# Antibody replacements against a Bacteroidota regulatory protein

The target is a regulatory protein from Bacteroidota.

Target sequence: MNYRIKEVCRRKGLMMKDLAEKLGMTEVGLSKSLNGNPTVSRLEEIAKVLDVDFMELFEREDGTITCPNCGKKFKMMD

Starting antibody Fv, numbered sequentially along its heavy (H:) and light (L:) chains: VH: EVKLVESGGDLVKPGGSLKLSCAASGFTFSSYFMSWVRQTPDKRLEWVATISEDGSYTYYPDSVKGRFTISRDNAKNTLYLQIDSLKSEDTAIYFCARLGDAYEMEYWGQGTSVTVSS VL: DIVMTQSPATLSVTPGDRVSLSCRASQTVDFFVHWYQQKSHESPRLLIKFASESVSGIPSRFSGSGSGSDFTLSINSVEPEDVGVYYCQNGFSLPITFGGGTKLEIK

Predicted starting complex, target first:
């Protein structure tokens, strides 16, 4: 989860510090939030700030996406 | 010793303006997020503004957005709050606070009193 | 907005009692709750951060617990100087919000 957010930030030309500031906290504060079990609300807020679809934060190698709350897997559309 | 001293509170009429100041000492001011929190006469605490270390980001609740402006002068170790279009509900003691990593308010000043009445 | 609900509104105790103050968030906030004490005619001071982390200079009789949406501040042996109002704070997301406070009194 945490490394996927870092990857999305990298693609957008953002540092994790930039994401933290957009959320109103320090990078240490953001790290605490991400190293716990982040809520769906937290991840939706991050997706909004990064201007990506919420599901991009959960994309997996095999082209499926796992819901963090329910564990259901979804197939990415081609 | 970390020290925060607010000033500029006054008795003002509705529709007026006021600028509050907070003088900081005992720490590297430019390394910390800072906030203003007010305490209304019923003793409730209400967050009203936050500013990032270099001032590049500011944050407000909807209740004051557009009327309140937080700013800082890191060369003078001073935090400011400009309050425009004052309303009776802005009557409160205004505290400045130094923030930790996730909104915890580690140090508070003594507060400055703002009273809005006709 | 995350609403922080504190109970009871007032708690009257005898010195030496163990007391618990409740704070409930309107949504899950993980462990992102901070606690403050405000004595009469003083500004608030931080007691506990991130639900259970101690703060330098705060007596060890103060402790915090909880996660998700239900949080507790505990004082394991109340002292007369603990009289004041105790506030919990959402530390999870903006807007920053506080509970309505619990007033602690000594009988």
């Amino acid at each position: 989860m945490n490394y996927r957010i870092k990857e999305v930030c990298r693609r957008k030309g953002l540092m994790m510090k930039d994401l933290a500031e957009k959320l109103g906290m320090t990078e240490v504060g953001l790290s605490k939030s991400l190293n716990g079990n982040p809520t769906v609300s937290r991840l939706e807020e991050i997706a909004k700030v990064l201007d990506v679809d919420f599901m991009e934060l959960f994309e997996r190698e095999d082209g499926t996406i796992t819901c963090p709350n329910c564990g259901k897997k979804f197939k990415m559309m081609d | 010793e970390v020290k925060l001293v607010e000033s500029g509170g006054d008795l003002v009429k509705p529709g007026g303006s006021l600028k509050l100041s907070c003088a900081a000492s005992g720490f590297t001011f430019s390394s910390y997020f800072m906030s203003w929190v007010r305490q209304t006469p019923d003793k409730r605490l209400e967050w009203v503004a936050t500013i990032s270390e270099d001032g590049s980001y500011t944050y407000y609740p909807d209740s004051v957005k557009g009327r309140f402006t937080i700013s800082r002068d890191n060369a003078k170790n001073t935090l400011y709050l400009q309050i425009d279009s004052l309303k009776s509900e802005d009557t409160a003691i205004y505290f400045c606070a130094r923030l930790g990593d996730a909104y915890e308010m580690e140090y508070w000043g003594q507060g400055t009193s703002v009273t809005v009445s006709s | 907005d995350i609403v922080m609900t504190q109970s009871p509104a007032t708690l009257s105790v005898t010195p030496g009692d163990r007391v618990s103050l409740s704070c409930r968030a309107s949504q899950t906030v993980d462990f992102f709750v901070h606690w403050y004490q405000q004595k009469s005619h003083e500004s608030p001071r931080l007691l506990i951060k991130f639900a259970s982390e101690s703060v330098s200079g705060i007596p060890s009789r103060f402790s915090g617990s909880g996660s998700g949406s239900d949080f507790t501040l505990s004082i394991n042996s109340v002292e007369p100087e603990d009289v004041g109002v105790y506030y919990c704070q959402n530390g999870f997301s903006l807007p920053i919000t506080f509970g309505g406070g619990t007033k602690l009194e000594i009988k």

All structures and binding effects here are computed predictions, with no experiment behind them.

## Step 1: L:I96V

L:I96, in CDR-L3, has no lasting contact with the target. If L:I96V is introduced, the predicted verdict for binding is impairment. The variant cannot be placed reliably on the target, and the contacts do not explain why.

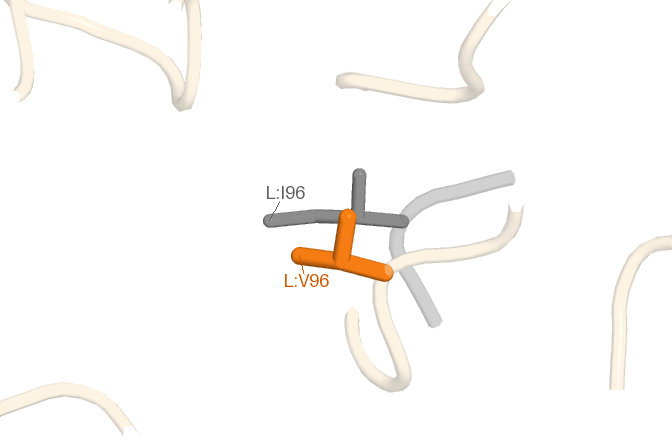
L:I96V is shown with the old side chain gray and the new one orange; target residues, blue in these close-ups, are too distant to appear. The close-ups each come from a single predicted structure, whose polar contacts are dashed; the discussion ignores those that don't recur across predictions.

## Step 2: H:F33T and H:D101T

H:F33 in CDR-H1 lies against target G24, M25 and T26. H:D101 in CDR-H3 hydrogen-bonds to target T26 through backbone and side chain, and touches V28. The double change to threonine is predicted to hurt binding severely. No dependable binding geometry emerges. Losing either the ring or the carboxylate could unsettle the hold on this loop.

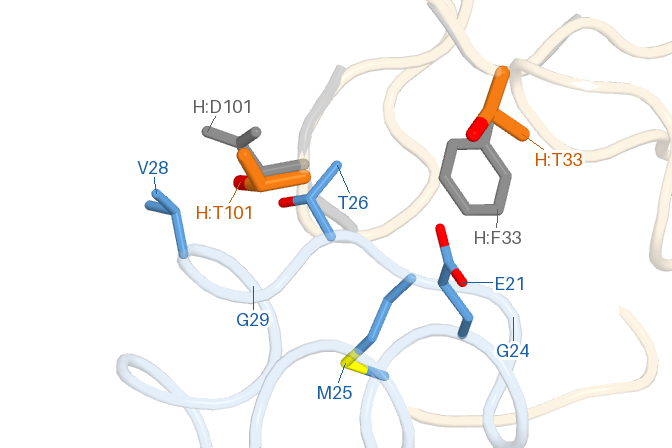
H:F33T and H:D101T are overlaid on the earlier pose, near target G24, M25, T26 and V28.

## Step 3: L:F32L

L:F32 in CDR-L1 rests against S33 in a target helix. The predicted affinity class for L:F32L is compromised. The variant's placement is uncertain. Leucine remains hydrophobic, so the ring's size or flatness may be what matters.

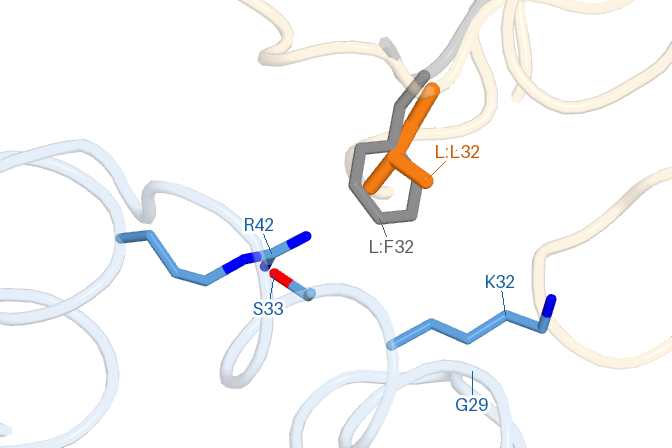
L:F32L is shown with target G29, K32, S33 and R42.

## Step 4: H:F33N

This replacement alters only the ring covering target G24 to T26. With H:F33N, the predicted verdict is severe impairment. The model finds no convincing pose. Glycine leaves the target's backbone exposed, and a small polar amide probably covers it less well than a broad ring does.

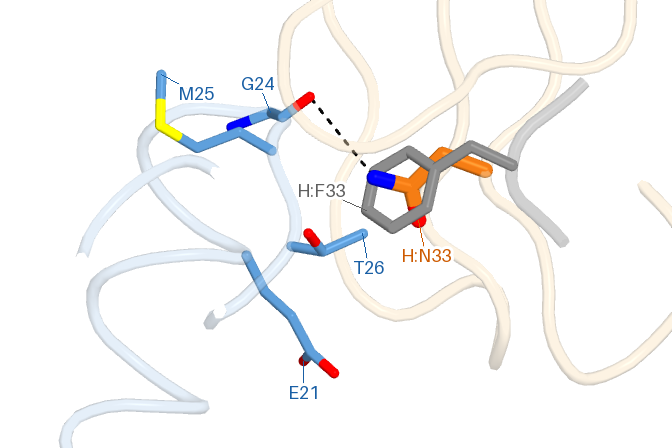
H:F33N is shown with target E21, G24, M25 and T26.

## Step 5: H:F33M and L:A51T

Methionine replaces the same ring over target G24 to T26, while threonine replaces L:A51, a CDR-L2 residue with no steady contact. The change hurts predicted binding, and the pose is again unresolved. The smaller penalty than for asparagine hints that a flexible hydrophobic chain partly substitutes for the ring, though L:A51T clouds the comparison.

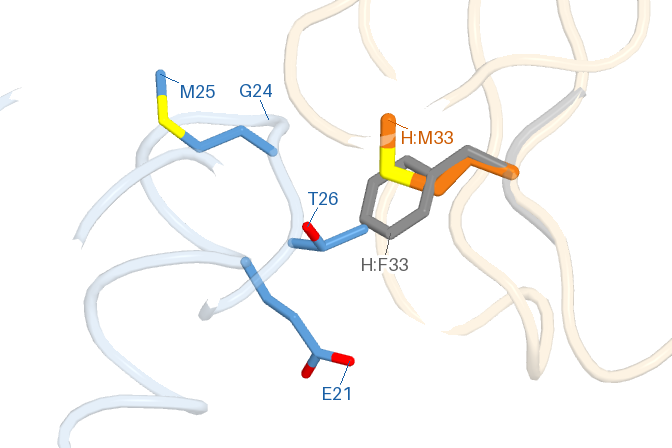
H:F33M is overlaid on the earlier pose, beside target E21, G24, M25 and T26.

## Step 6: H:S52N and L:S93T

H:S52 in CDR-H2 makes no regular contact, and L:S93 in CDR-L3 only grazes target R42 and E45. The expected affinity class for the pair is essentially unaltered. H:N52 hydrogen-bonds to target E21, and L:T93 to target E45. Such bonds may only repay the cost of displacing water. The starting design remains the incumbent.

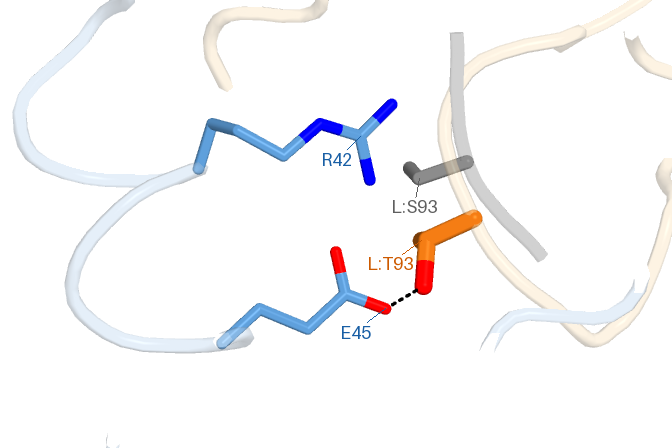
L:S93T is shown with target R42 and E45.

## Step 7: H:S52N and H:Y103K

The replacement at the non-contacting H:S52 now accompanies one in CDR-H3, where H:Y103 hydrogen-bonds to the backbone of target L23 and leans on G24 and M25. If both are introduced, the predicted verdict is a large improvement, and this variant becomes the incumbent.

H:N52 again bonds to target E21. H:K103 keeps the L23 bond and the G24 contact but gives up M25. A lysine's positive charge may suit the exposed carbonyl oxygens where a helix ends. Step 6 points toward the lysine as the source of the gain, but neither replacement is tested alone.

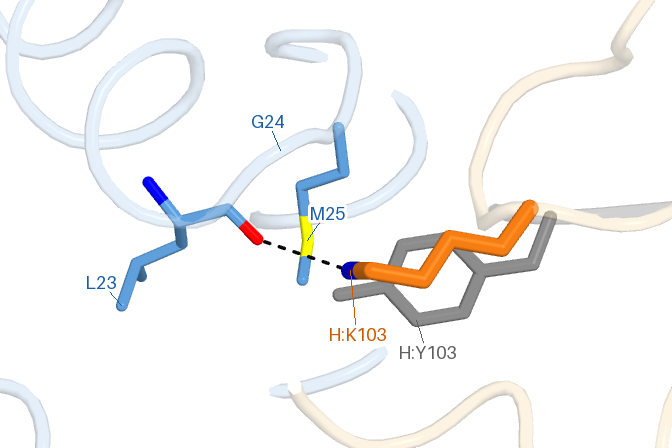
H:Y103K is shown with target L23, G24 and M25.

## Step 8: L:F50T

L:F50 in CDR-L2 lies along target K32. The L:F50T change is expected to hurt binding badly. Threonine loses that contact, probably being too short to cradle the lysine's hydrocarbon stem. The heavy chain is affected too: H:Y57 leaves target K22, H:D101 loses its backbone-to-backbone bond with T26, and H:K103 switches its bond from L23 to G24.

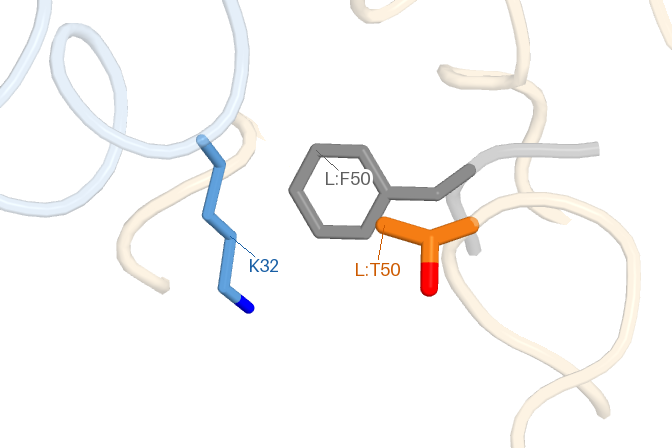
L:F50T is shown with target K32.

## Step 9: H:A102Y and L:D30E

H:A102 in CDR-H3 brushes target M25 and G29, while L:D30 in CDR-L1 touches target T39. The predicted affinity class for these two enlargements is heavily compromised.

H:Y102 now presses against target G29 and K32, L:E30 hydrogen-bonds to S33 and T39, and L:T28 reaches T39. However, H:D101 loses its backbone bonds to target T26, and H:K103 trades L23 for G24. The added bulk may push CDR-H3 out of register, although either replacement could be responsible.

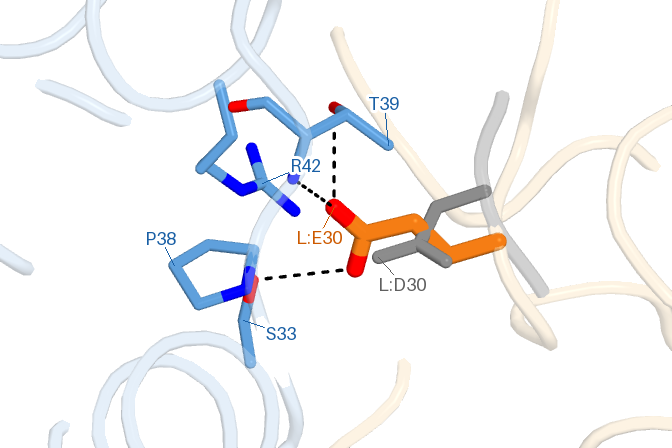
L:D30E is shown with target S33, P38, T39 and R42.

## Step 10: H:E53R

H:E53 in CDR-H2 sits near target E21, placing two negative charges together. If H:E53R is introduced, the predicted verdict is improvement, and the variant takes over as incumbent. Arginine forms salt bridges with target E21 and E27, and H:F33 gains contact with E21. Turning repulsion into attraction is the likely reason.

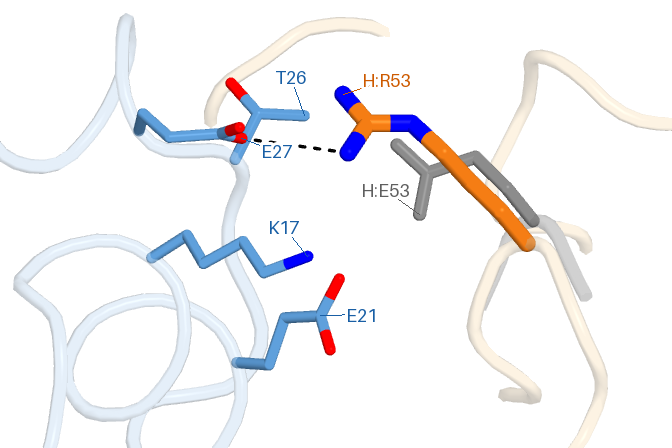
H:E53R is shown with target K17, E21, T26 and E27.

## Step 11: L:V33L

L:V33 in CDR-L1 does not engage the target. The L:V33L change is roughly neutral for predicted binding, so the incumbent stays. Leucine makes no contact either, and its extra carbon seems to be tolerated.

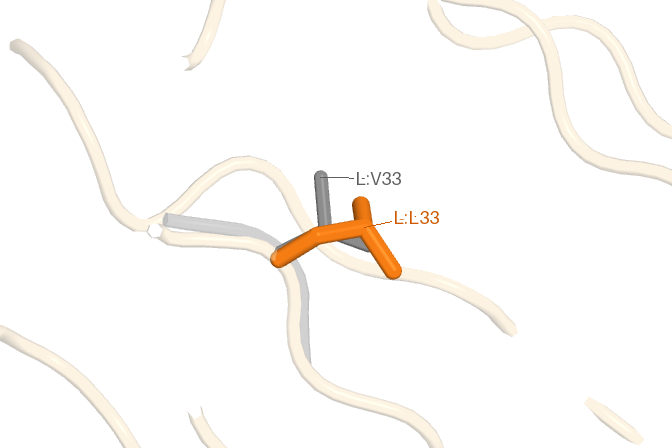
L:V33L is shown with no target residue near enough to draw.

## Step 12: H:Y59P and L:F50L

H:Y59 in CDR-H2 hydrogen-bonds to the backbone of target E21 and touches G24, while L:F50 flanks target K32. The computed affinity class for the pair is strongly compromised.

L:L50 still contacts target K32, but H:P59 makes no contact and H:F33 slips off T26. Proline lacks tyrosine's reach and hydroxyl and may distort the backbone. It is the likelier cause, though leucine may contribute.

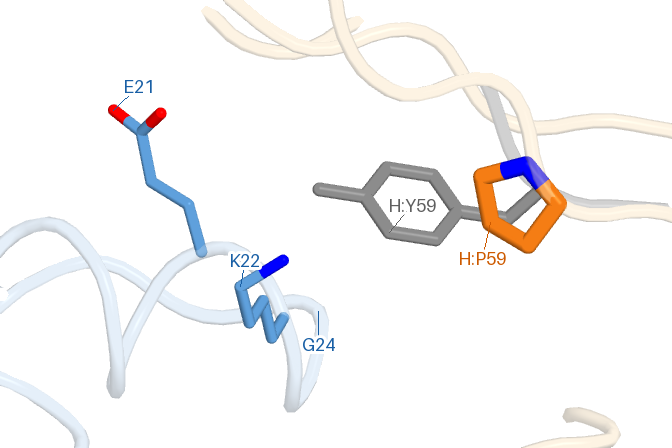
H:Y59P is shown with target E21, K22 and G24.

## Step 13: L:I96V

The replacement from step 1 returns on the current incumbent, where L:I96 still has no steady contact. This time the predicted verdict is no appreciable change, and the incumbent stands. Valine also stays clear of the target. Perhaps the revised heavy chain makes the pose less sensitive to small alterations.

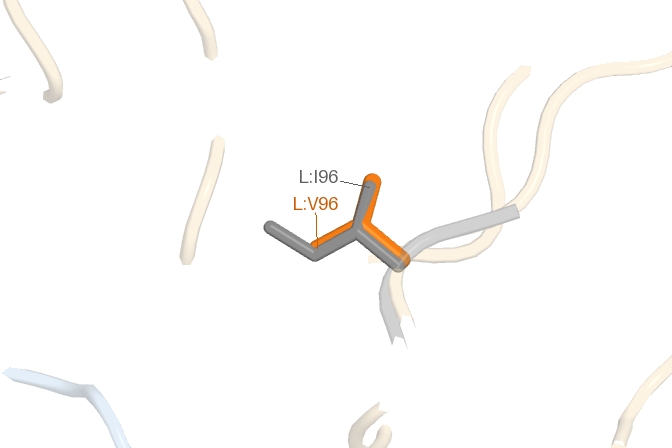
L:I96V is shown without target residues, as none lies close by.

## Step 14: L:V33L and L:S52D

Neither L:V33 nor the CDR-L2 residue L:S52 has a persistent target contact. The combined change is expected to be about neutral for binding and is not kept. Neither new residue engages the target, so the added negative charge apparently finds no partner.

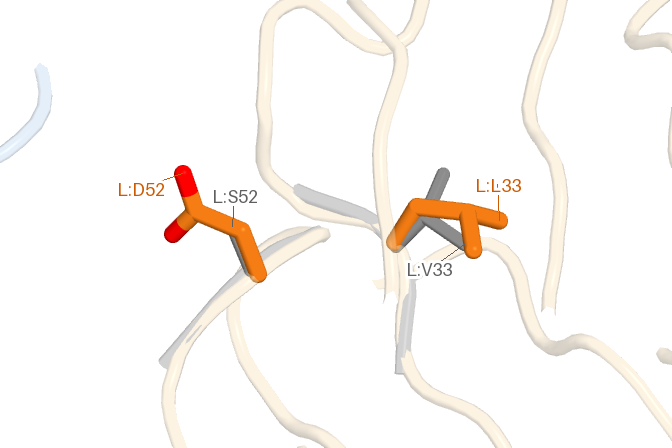
L:V33L and L:S52D are shown with no target residue in range.

## Step 15: L:F31L and L:F32Y

In the incumbent, both CDR-L1 rings lie against target K32, and L:F32 also meets S33. The predicted affinity class for replacing both is severely compromised.

L:L31 loses its contact, and L:Y32 only skims target G29, K32, S33 and R42. H:F33 also leaves target E21 and H:D101 loses its backbone bonds to T26, while H:K103 gains a bond to G24. Loosening the rings around K32 plausibly shifts the whole antibody, but the two effects cannot be separated.

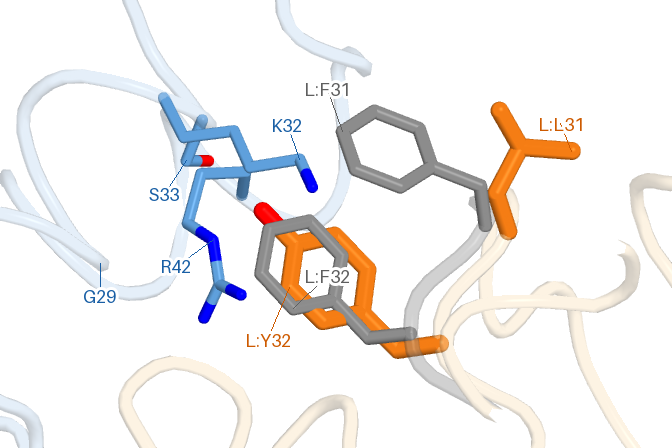
L:F31L and L:F32Y are shown with target G29, K32, S33 and R42.

## What the predictions favor

The best design is the incumbent from step 10, carrying H:S52N, H:E53R and H:Y103K. Its predicted binding is far better than the start's, with moderate confidence in the modelled interface.

Final sequence: VH: EVKLVESGGDLVKPGGSLKLSCAASGFTFSSYFMSWVRQTPDKRLEWVATINRDGSYTYYPDSVKGRFTISRDNAKNTLYLQIDSLKSEDTAIYFCARLGDAKEMEYWGQGTSVTVSS VL: DIVMTQSPATLSVTPGDRVSLSCRASQTVDFFVHWYQQKSHESPRLLIKFASESVSGIPSRFSGSGSGSDFTLSINSVEPEDVGVYYCQNGFSLPITFGGGTKLEIK

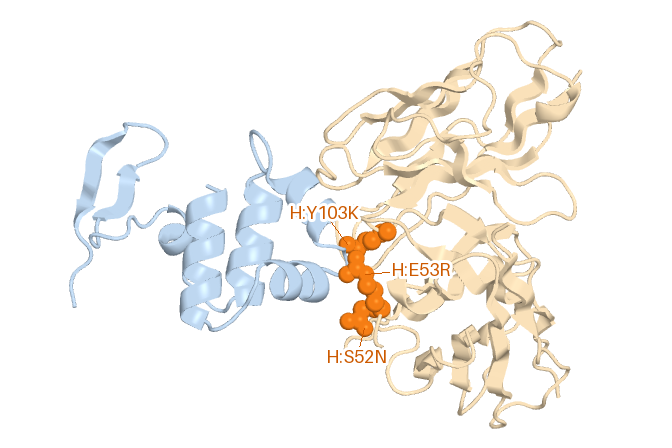
The final complex shows the target in pale blue, the binder in pale orange and the replaced side chains as orange spheres.

Around target E21 to E27, the predictions favor a positive H:R53 facing the glutamates, together with the hydrogen-bond donors H:N52 and H:K103. They also favor keeping the H:F33 ring over G24 to T26, H:Y59 against the E21 backbone and H:D101 bonded to T26.

At target K32, the preferred arrangement is aromatic L:F31, L:F32 and L:F50, alongside a salt bridge from L:E53. That bridge and the contacts of H:Y57 with target E21 and K22 and of L:F92 with target S41 and R42 are present in the model, but these residues are never varied.

The predictions argue against an acid beside target E21, shrinking the interface rings at H:33, L:32 or L:50, and new contacts that cost CDR-H3 its backbone bonds to target T26. Replacements that stay out of the target's reach bring no predicted gain here.